The starting design is a helical minibinder of 93 residues, set against a DUF4258 domain-containing protein.

Target sequence: MNNPHRLTKADLDTVRISRHAREVMARRAIAEVDVARTLVNGSSHPHKGLRRYILGDLCVVFAPDDRVVVTVLLFTEERWTDEDARRR

Starting design: NLSPKELLIEVLKKYRLGFENALERLYKREAKKYGLPKEIPDEIKNSEAYKEFVEGNKEVDKKFKESKGKSFTMSDWLEAQDKIVDKLIKELE

Co-folded model of the target and the binder:
């Protein structure tokens, strides 16, 4: 039991993607599978009662209690900030 | 010296992202760190191996959407993507 926040591929079958996150993904051309890869392979960080999973330039904001992706952030040249997370 | 092909292999191994736009974004980001051209070389992008990678990921995406995640799940999608990524890595090596 090394990392209680790590999701397995099997865990993905119970994860939902919110309507807001889907709208952001469509707007930013982010595929569902890239979100899933980030949840499985990304680093996990707590943030204001949520968790941020980060892989490369992609940050997936996840609500662990509800098992839902709240939003997705795409950053190619800037650091993630609390201001960006505040939008969801 | 790290070649563009070698960098692409490293990006594929590190991130395992299958969609071309994600691969191109991450390749550009990594190429910048090494002072390499930001675009994946046309010779690679025009190869049959790369075309199969792009089309394979599109087909798996379509299969997932048509199944609505029921008979072909997100877990199934990631496993298929891993195979498509591994195949491209082998063809490039």
């Amino acid at each position: 039991m090394n990392n209680p926040h790590r999701l397995t591929k099997a865990d993905l079958d119970t994860v939902r993607i919110s309507r807001h996150a889907r709208e952001v993904m469509a707007r930013r051309a982010i595929a569902e599978v890239d979100v899933a890869r980030t949840l499985v392979n990304g680093s996990s960080h707590p943030h204001k009662g949520l968790r941020r999973y980060i892989l490369g330039d992609l940050c997936v904001v996840f609500a662990p209690d509800d098992r839902v992706v709240v939003t997705v952030l795409l950053f190619t040249e800037e650091r993630w900030t609390d201001e960006d997370a505040r939008r969801r | 010296n790290l070649s563009p092909k070698e960098l692409l292999i490293e990006v594929l191994k590190k991130y395992r992202l299958g969609f071309e736009n994600a691969l191109e974004r991450l390749y550009k980001r990594e190429a910048k760190k090494y002072g390499l051209p930001k675009e994946i070389p046309d010779e690679i992008k025009n190869s049959e191996a790369y075309k199969e990678f792009v089309e394979g990921n599109k087909e798996v995406d379509k299969k997932f959407k048509e199944s609505k995640g029921k008979s072909f799940t997100m877990s199934d999608w990631l496993e298929a993507q891993d195979k498509i990524v591994d195949k491209l890595i082998k063809e490039l090596e």

Every structure and every verdict on binding here is computed rather than measured.

The binder's fifth helix lies across the target's helices, with Met74, Trp77 and Leu78 supplying nonpolar contacts and Asp82 pairing with target Lys9 and Arg37. Its second helix meets the target loop around Gly56 and Asp57. The loop joining its first two helices runs past target Val33, Asp34 and Arg37. Each trial makes one replacement in the working design, the best binder so far.

The first trial changes Leu26 to Phe in the second helix, where the leucine rests against target Gly56 and Asp57. According to the structural model, this decreases binding. The ring reaches target Leu55, Gly56 and Leu58, but binder Phe19 loses target Val33 and binder Arg25 loses target Leu74. The extra bulk probably unsettles neighbouring contacts.

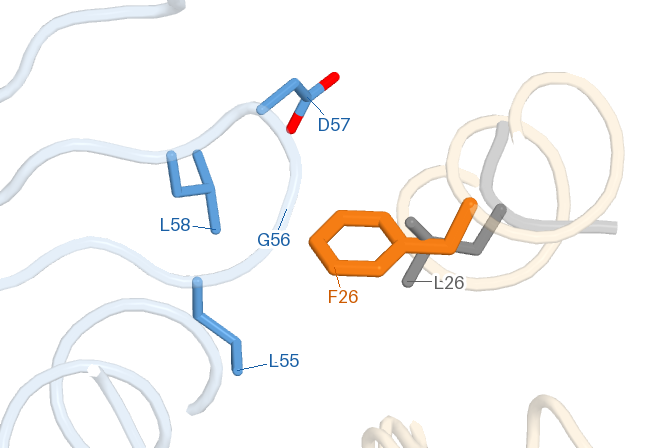
Leu26 to Phe, with the old side chain gray, the new one orange, and target Leu55, Gly56, Asp57 and Leu58 blue. Dashes in these pictures mark polar contacts in a single prediction; the text follows the consensus of the predictions, so the two can differ.

One turn along comes Arg29 to Lys. The arginine hydrogen bonds to the backbone of target Gly56 and leans on Asp57. After the replacement, predicted affinity is about level with the working design. Lysine only grazes that loop, which suggests the hydrogen bond is dispensable. Ties are not carried forward, so Arg29 stays.

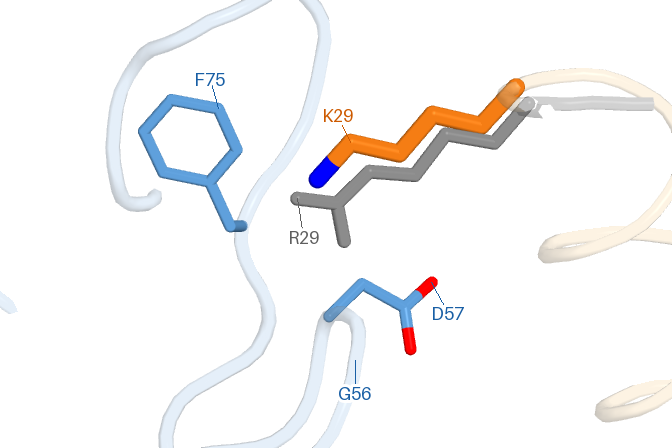
Arg29 to Lys, with target Gly56, Asp57 and Phe75.

Phe19 to Ser replaces a loop residue that lies against target Ala31 and Val33. In this variant, the modelled association is stronger. Serine gives up those contacts and hydrogen bonds to target Asp34, whose carboxylate plausibly prefers a small hydroxyl neighbour to an aromatic ring. Ser19 enters the working design.

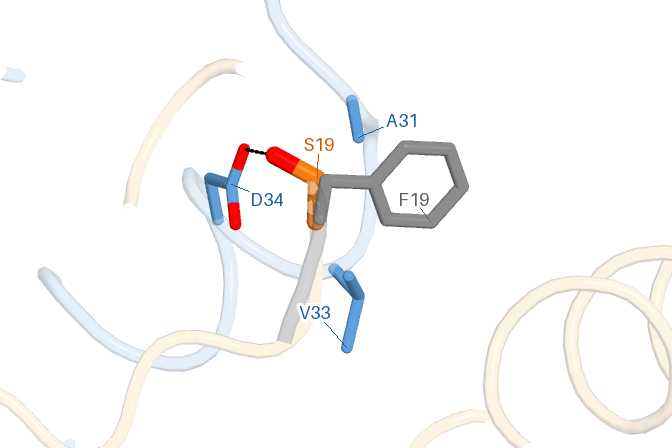
Phe19 to Ser, with target Ala31, Val33 and Asp34.

Arg25 to Gln alters a second-helix residue that forms a salt bridge with target Asp57 and touches Leu74. Predicted binding is greatly diminished. Glutamine keeps neither contact and merely brushes target Arg79, while contacts shift elsewhere too. A shorter, neutral side chain cannot supply the charge pair, which likely anchors this helix.

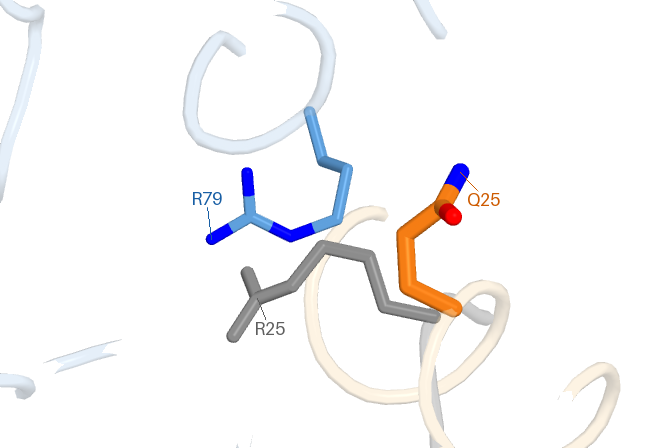
Arg25 to Gln near target Arg79, with the old binder laid onto the new pose.

Lys38 to Tyr concerns a loop residue with no consistent target contact. The computed effect on binding is neutral. Tyrosine finds no lasting partner either, so the position probably contributes little to the interface.

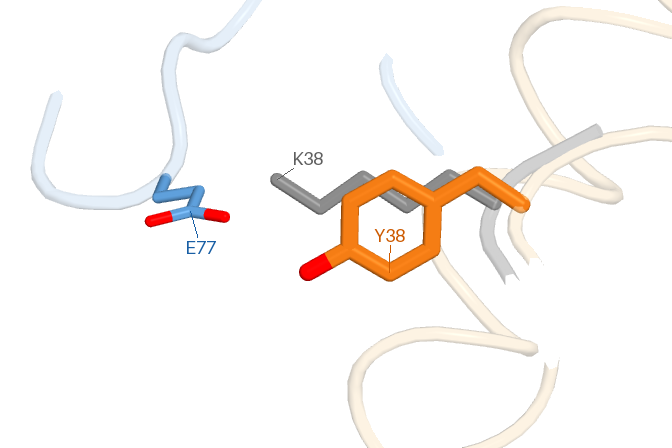
Lys38 to Tyr, with target Glu77.

In the fifth helix, Ser75 to Arg lengthens a side chain that touches target Lys9. The predicted result is essentially unaltered binding. Arginine still meets that lysine; binder Thr73 loses target Asp13, while binder Leu17 picks up target Asp34, Arg37 and Leu55. These shifts may offset one another.

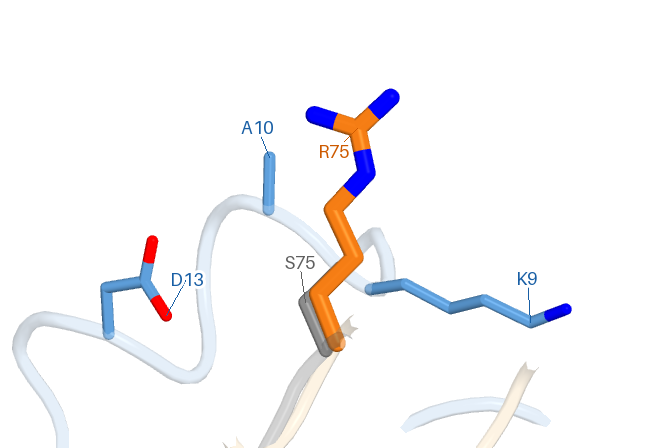
Ser75 to Arg, with target Lys9, Ala10 and Asp13.

Trp77 to Met, in the same helix, replaces a ring that sits against target Glu32 and Val33. According to the model, binding increases. Methionine keeps both partners, and binder Thr73 gains a hydrogen bond to target Asp13, although binder Leu78 loses its backbone bond to target Arg37. A slimmer, flexible nonpolar side chain may let the helix settle better. Met77 is carried forward.

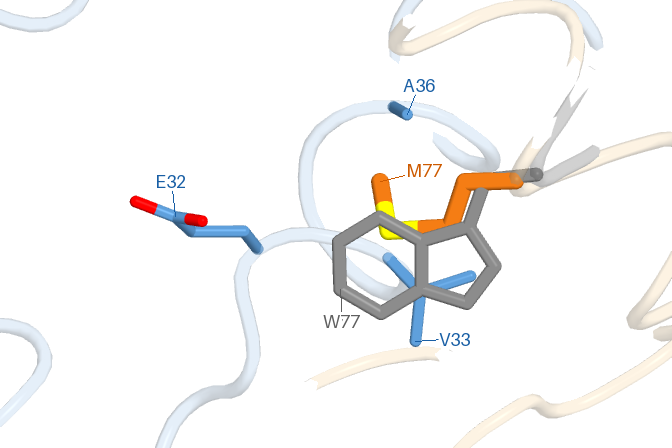
Trp77 to Met, with target Glu32, Val33 and Ala36.

Gly18 to Leu adds a side chain where the binder's loop skims target Val33 and Asp34. After this replacement, the binder is expected to lose affinity. Leucine makes only glancing contact with target Asp34. Binder Ser19 gains a backbone hydrogen bond to that aspartate, but binder Gln81 loses its bond to target Arg37. The loop may need glycine's small size or backbone freedom.

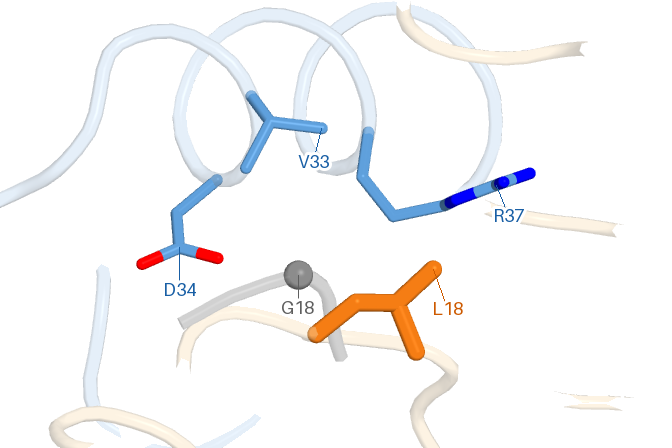
Gly18 to Leu, with target Val33, Asp34 and Arg37.

Next door is Leu17 to Pro. The leucine touches target Asp34 and Arg37 in the starting design but has no stable partner in the working design. In the proline variant, predicted binding is stronger. Proline itself hardly meets the target, yet the backbone of binder Gly18 now hydrogen bonds to target Asp34, while that of binder Arg16 releases target Arg37. Proline restricts the backbone and may hold the loop in a suitable shape. Pro17 joins Ser19 and Met77.

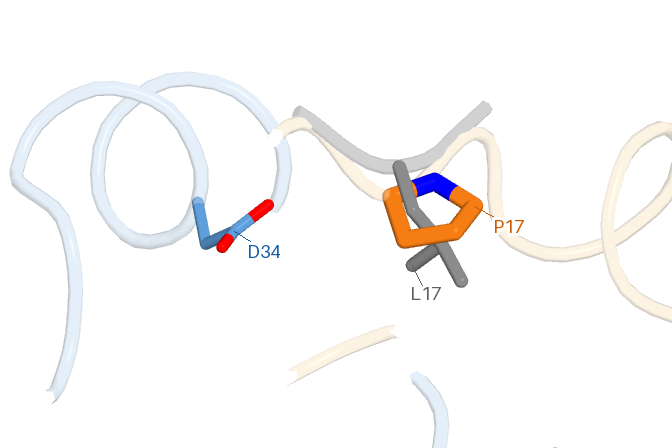
Leu17 to Pro, with target Asp34.

Gln81 to Asn shortens a fifth-helix residue that contacts target Val33 and hydrogen bonds to Arg37. Modelled binding is preserved. Asparagine makes both interactions, so an amide of either length seems adequate, despite some lost packing elsewhere. Gln81 stays.

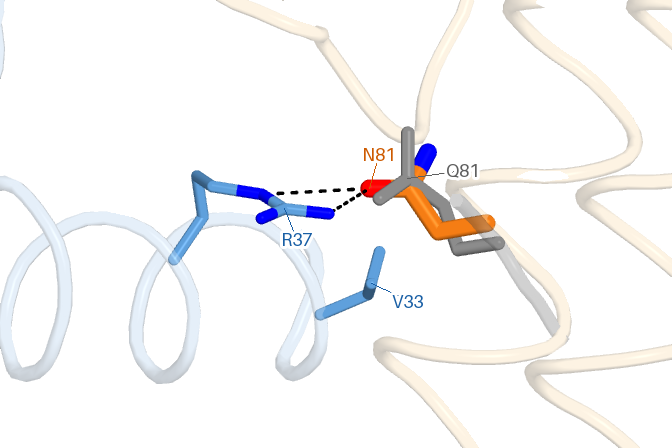
Gln81 to Asn, with target Val33 and Arg37.

Ala22 to Tyr enlarges a second-helix residue that scarcely reaches target Asp34. The predicted effect is neutral. Tyrosine lies against target Asp34 and Leu58 and hydrogen bonds to the backbone of Leu55. However, binder Arg25 loses target Leu74 and binder Leu26 loses target Asp57, so the new contacts apparently come at the expense of existing ones.

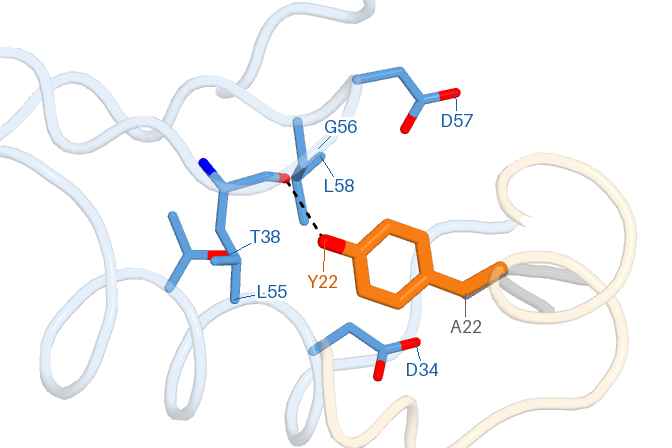
Ala22 to Tyr, with target residues including Asp34, Leu55 and Leu58.

Thr73 to Asn changes the loop residue just before the fifth helix, which both touches and hydrogen bonds to target Asp13. What this produces in the model is much the same binding. Asparagine retains the hydrogen bond, which may be enough, although binder Ser75 loses its backbone bond to that aspartate and binder Met74 loses target Ala36.

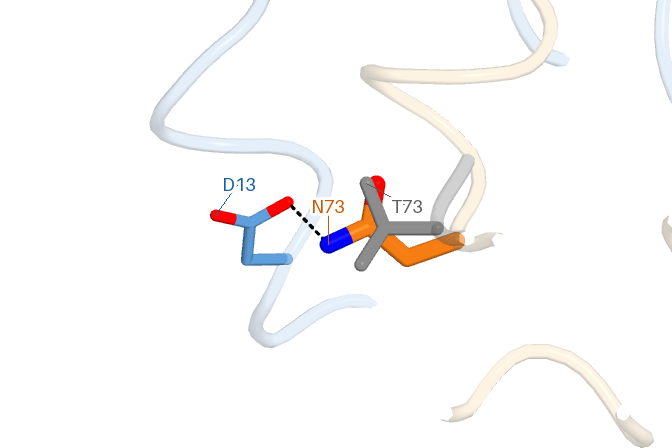
Thr73 to Asn, with target Asp13.

Asp82 to Tyr replaces the fifth-helix carboxylate that forms salt bridges with target Lys9 and Arg37. The structural model indicates decreased binding. Tyrosine only brushes the arginine, and binder Leu78 loses contact with the lysine. The likely cause is the removal of a negative charge from a positive patch of the target.

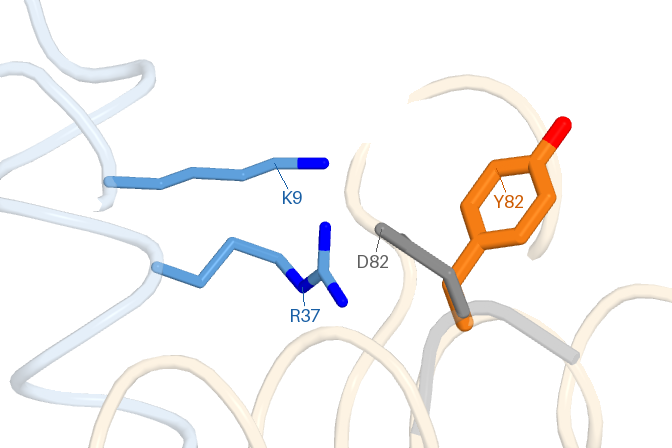
Asp82 to Tyr, with target Lys9 and Arg37.

Gly18 to Asn tests a polar residue at the loop position whose backbone now bonds to target Asp34. After the replacement, the binder shows a large loss in predicted affinity. Asparagine keeps that bond and adds contact with target Val33, so the contacts do not explain the loss. Since leucine also fares worse, the loop may adopt a conformation best suited to glycine.

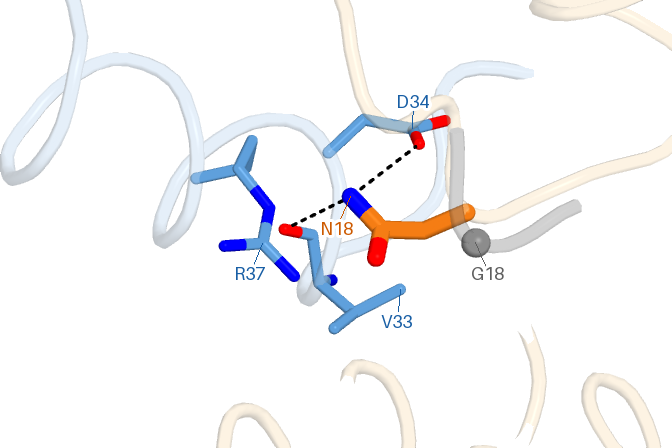
Gly18 to Asn, with target Val33, Asp34 and Arg37.

In the fourth helix, Phe64 to Asn replaces a ring resting on target Glu32. This variant is computed to bind about as strongly as the working design. Asparagine hardly reaches the glutamate, but binder Met74 regains contact with it, and the like charge of binder Asp61 is no longer close. These changes may compensate for the missing ring.

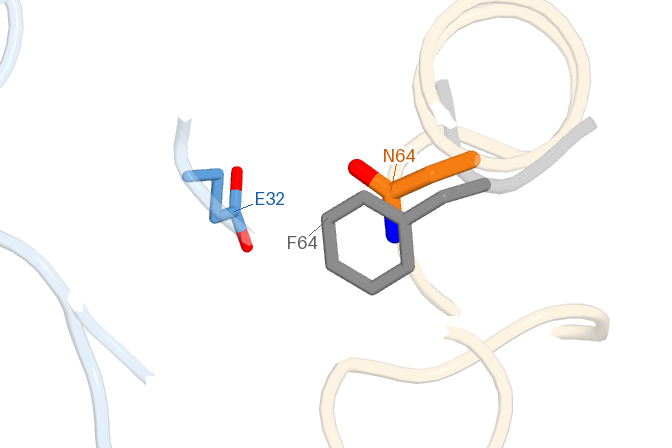
Phe64 to Asn, with target Glu32.

Lys65 to Arg alters the adjacent residue, which has only marginal contact with target Glu32. Predicted binding is maintained. Arginine finds no steady partner, suggesting a peripheral position. Binder Asp61 again ends up farther from the glutamate, without evident benefit.

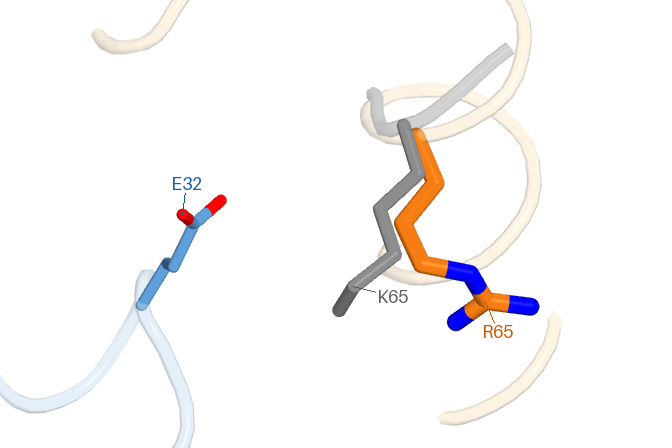
Lys65 to Arg, with target Glu32.

Arg16 to Asp reverses the charge of a loop residue that lies against target Arg37, positive beside positive. The predicted effect is detrimental. Aspartate still touches the target arginine but forms no salt bridge, and binder Asn21 loses its hydrogen bond to the backbone of target Ala29. The replacement may disturb the loop's placement without bringing the opposite charges into a useful geometry.

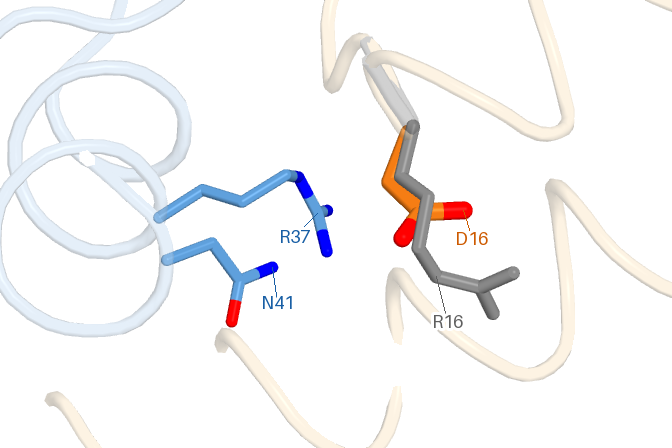
Arg16 to Asp, with target Arg37 and Asn41.

The best design overall combines Leu17 to Pro, Phe19 to Ser and Trp77 to Met. Its predicted binding is far better than that of the starting design, and its interface is modelled with confidence.

Final design: NLSPKELLIEVLKKYRPGSENALERLYKREAKKYGLPKEIPDEIKNSEAYKEFVEGNKEVDKKFKESKGKSFTMSDMLEAQDKIVDKLIKELE

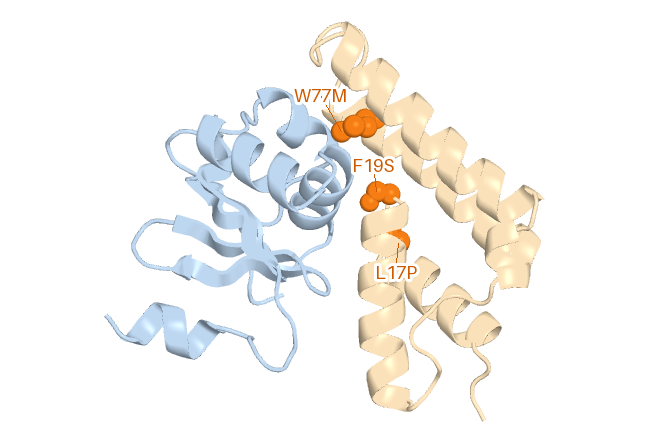
The whole final complex, with the target pale blue, the binder pale orange, and side chains that differ from the start as orange spheres.

Against this target, the predictions favor two charged anchors: a positive side chain at binder position 25 for target Asp57, and a negative one at position 82 for target Lys9 and Arg37. Along the fifth helix, nonpolar Met74, Met77 and Leu78 cover the target's helices, with methionine preferred to tryptophan at 77. An amide at binder position 81 serves target Arg37, and a hydrogen bond donor at 73 serves target Asp13. In the binder's first loop, the favored run is Arg16, Pro17, Gly18 and Ser19, which offers hydrogen bonds to target Asp34 from both backbone and side chain.

The predictions argue against neutralizing either anchor, giving position 18 a side chain, enlarging Leu26 to an aromatic ring, or making Arg16 acidic merely because a target arginine is nearby. Binder positions 22, 29, 38, 64, 65 and 75 tolerate the replacements tried, with no clear gain in predicted binding.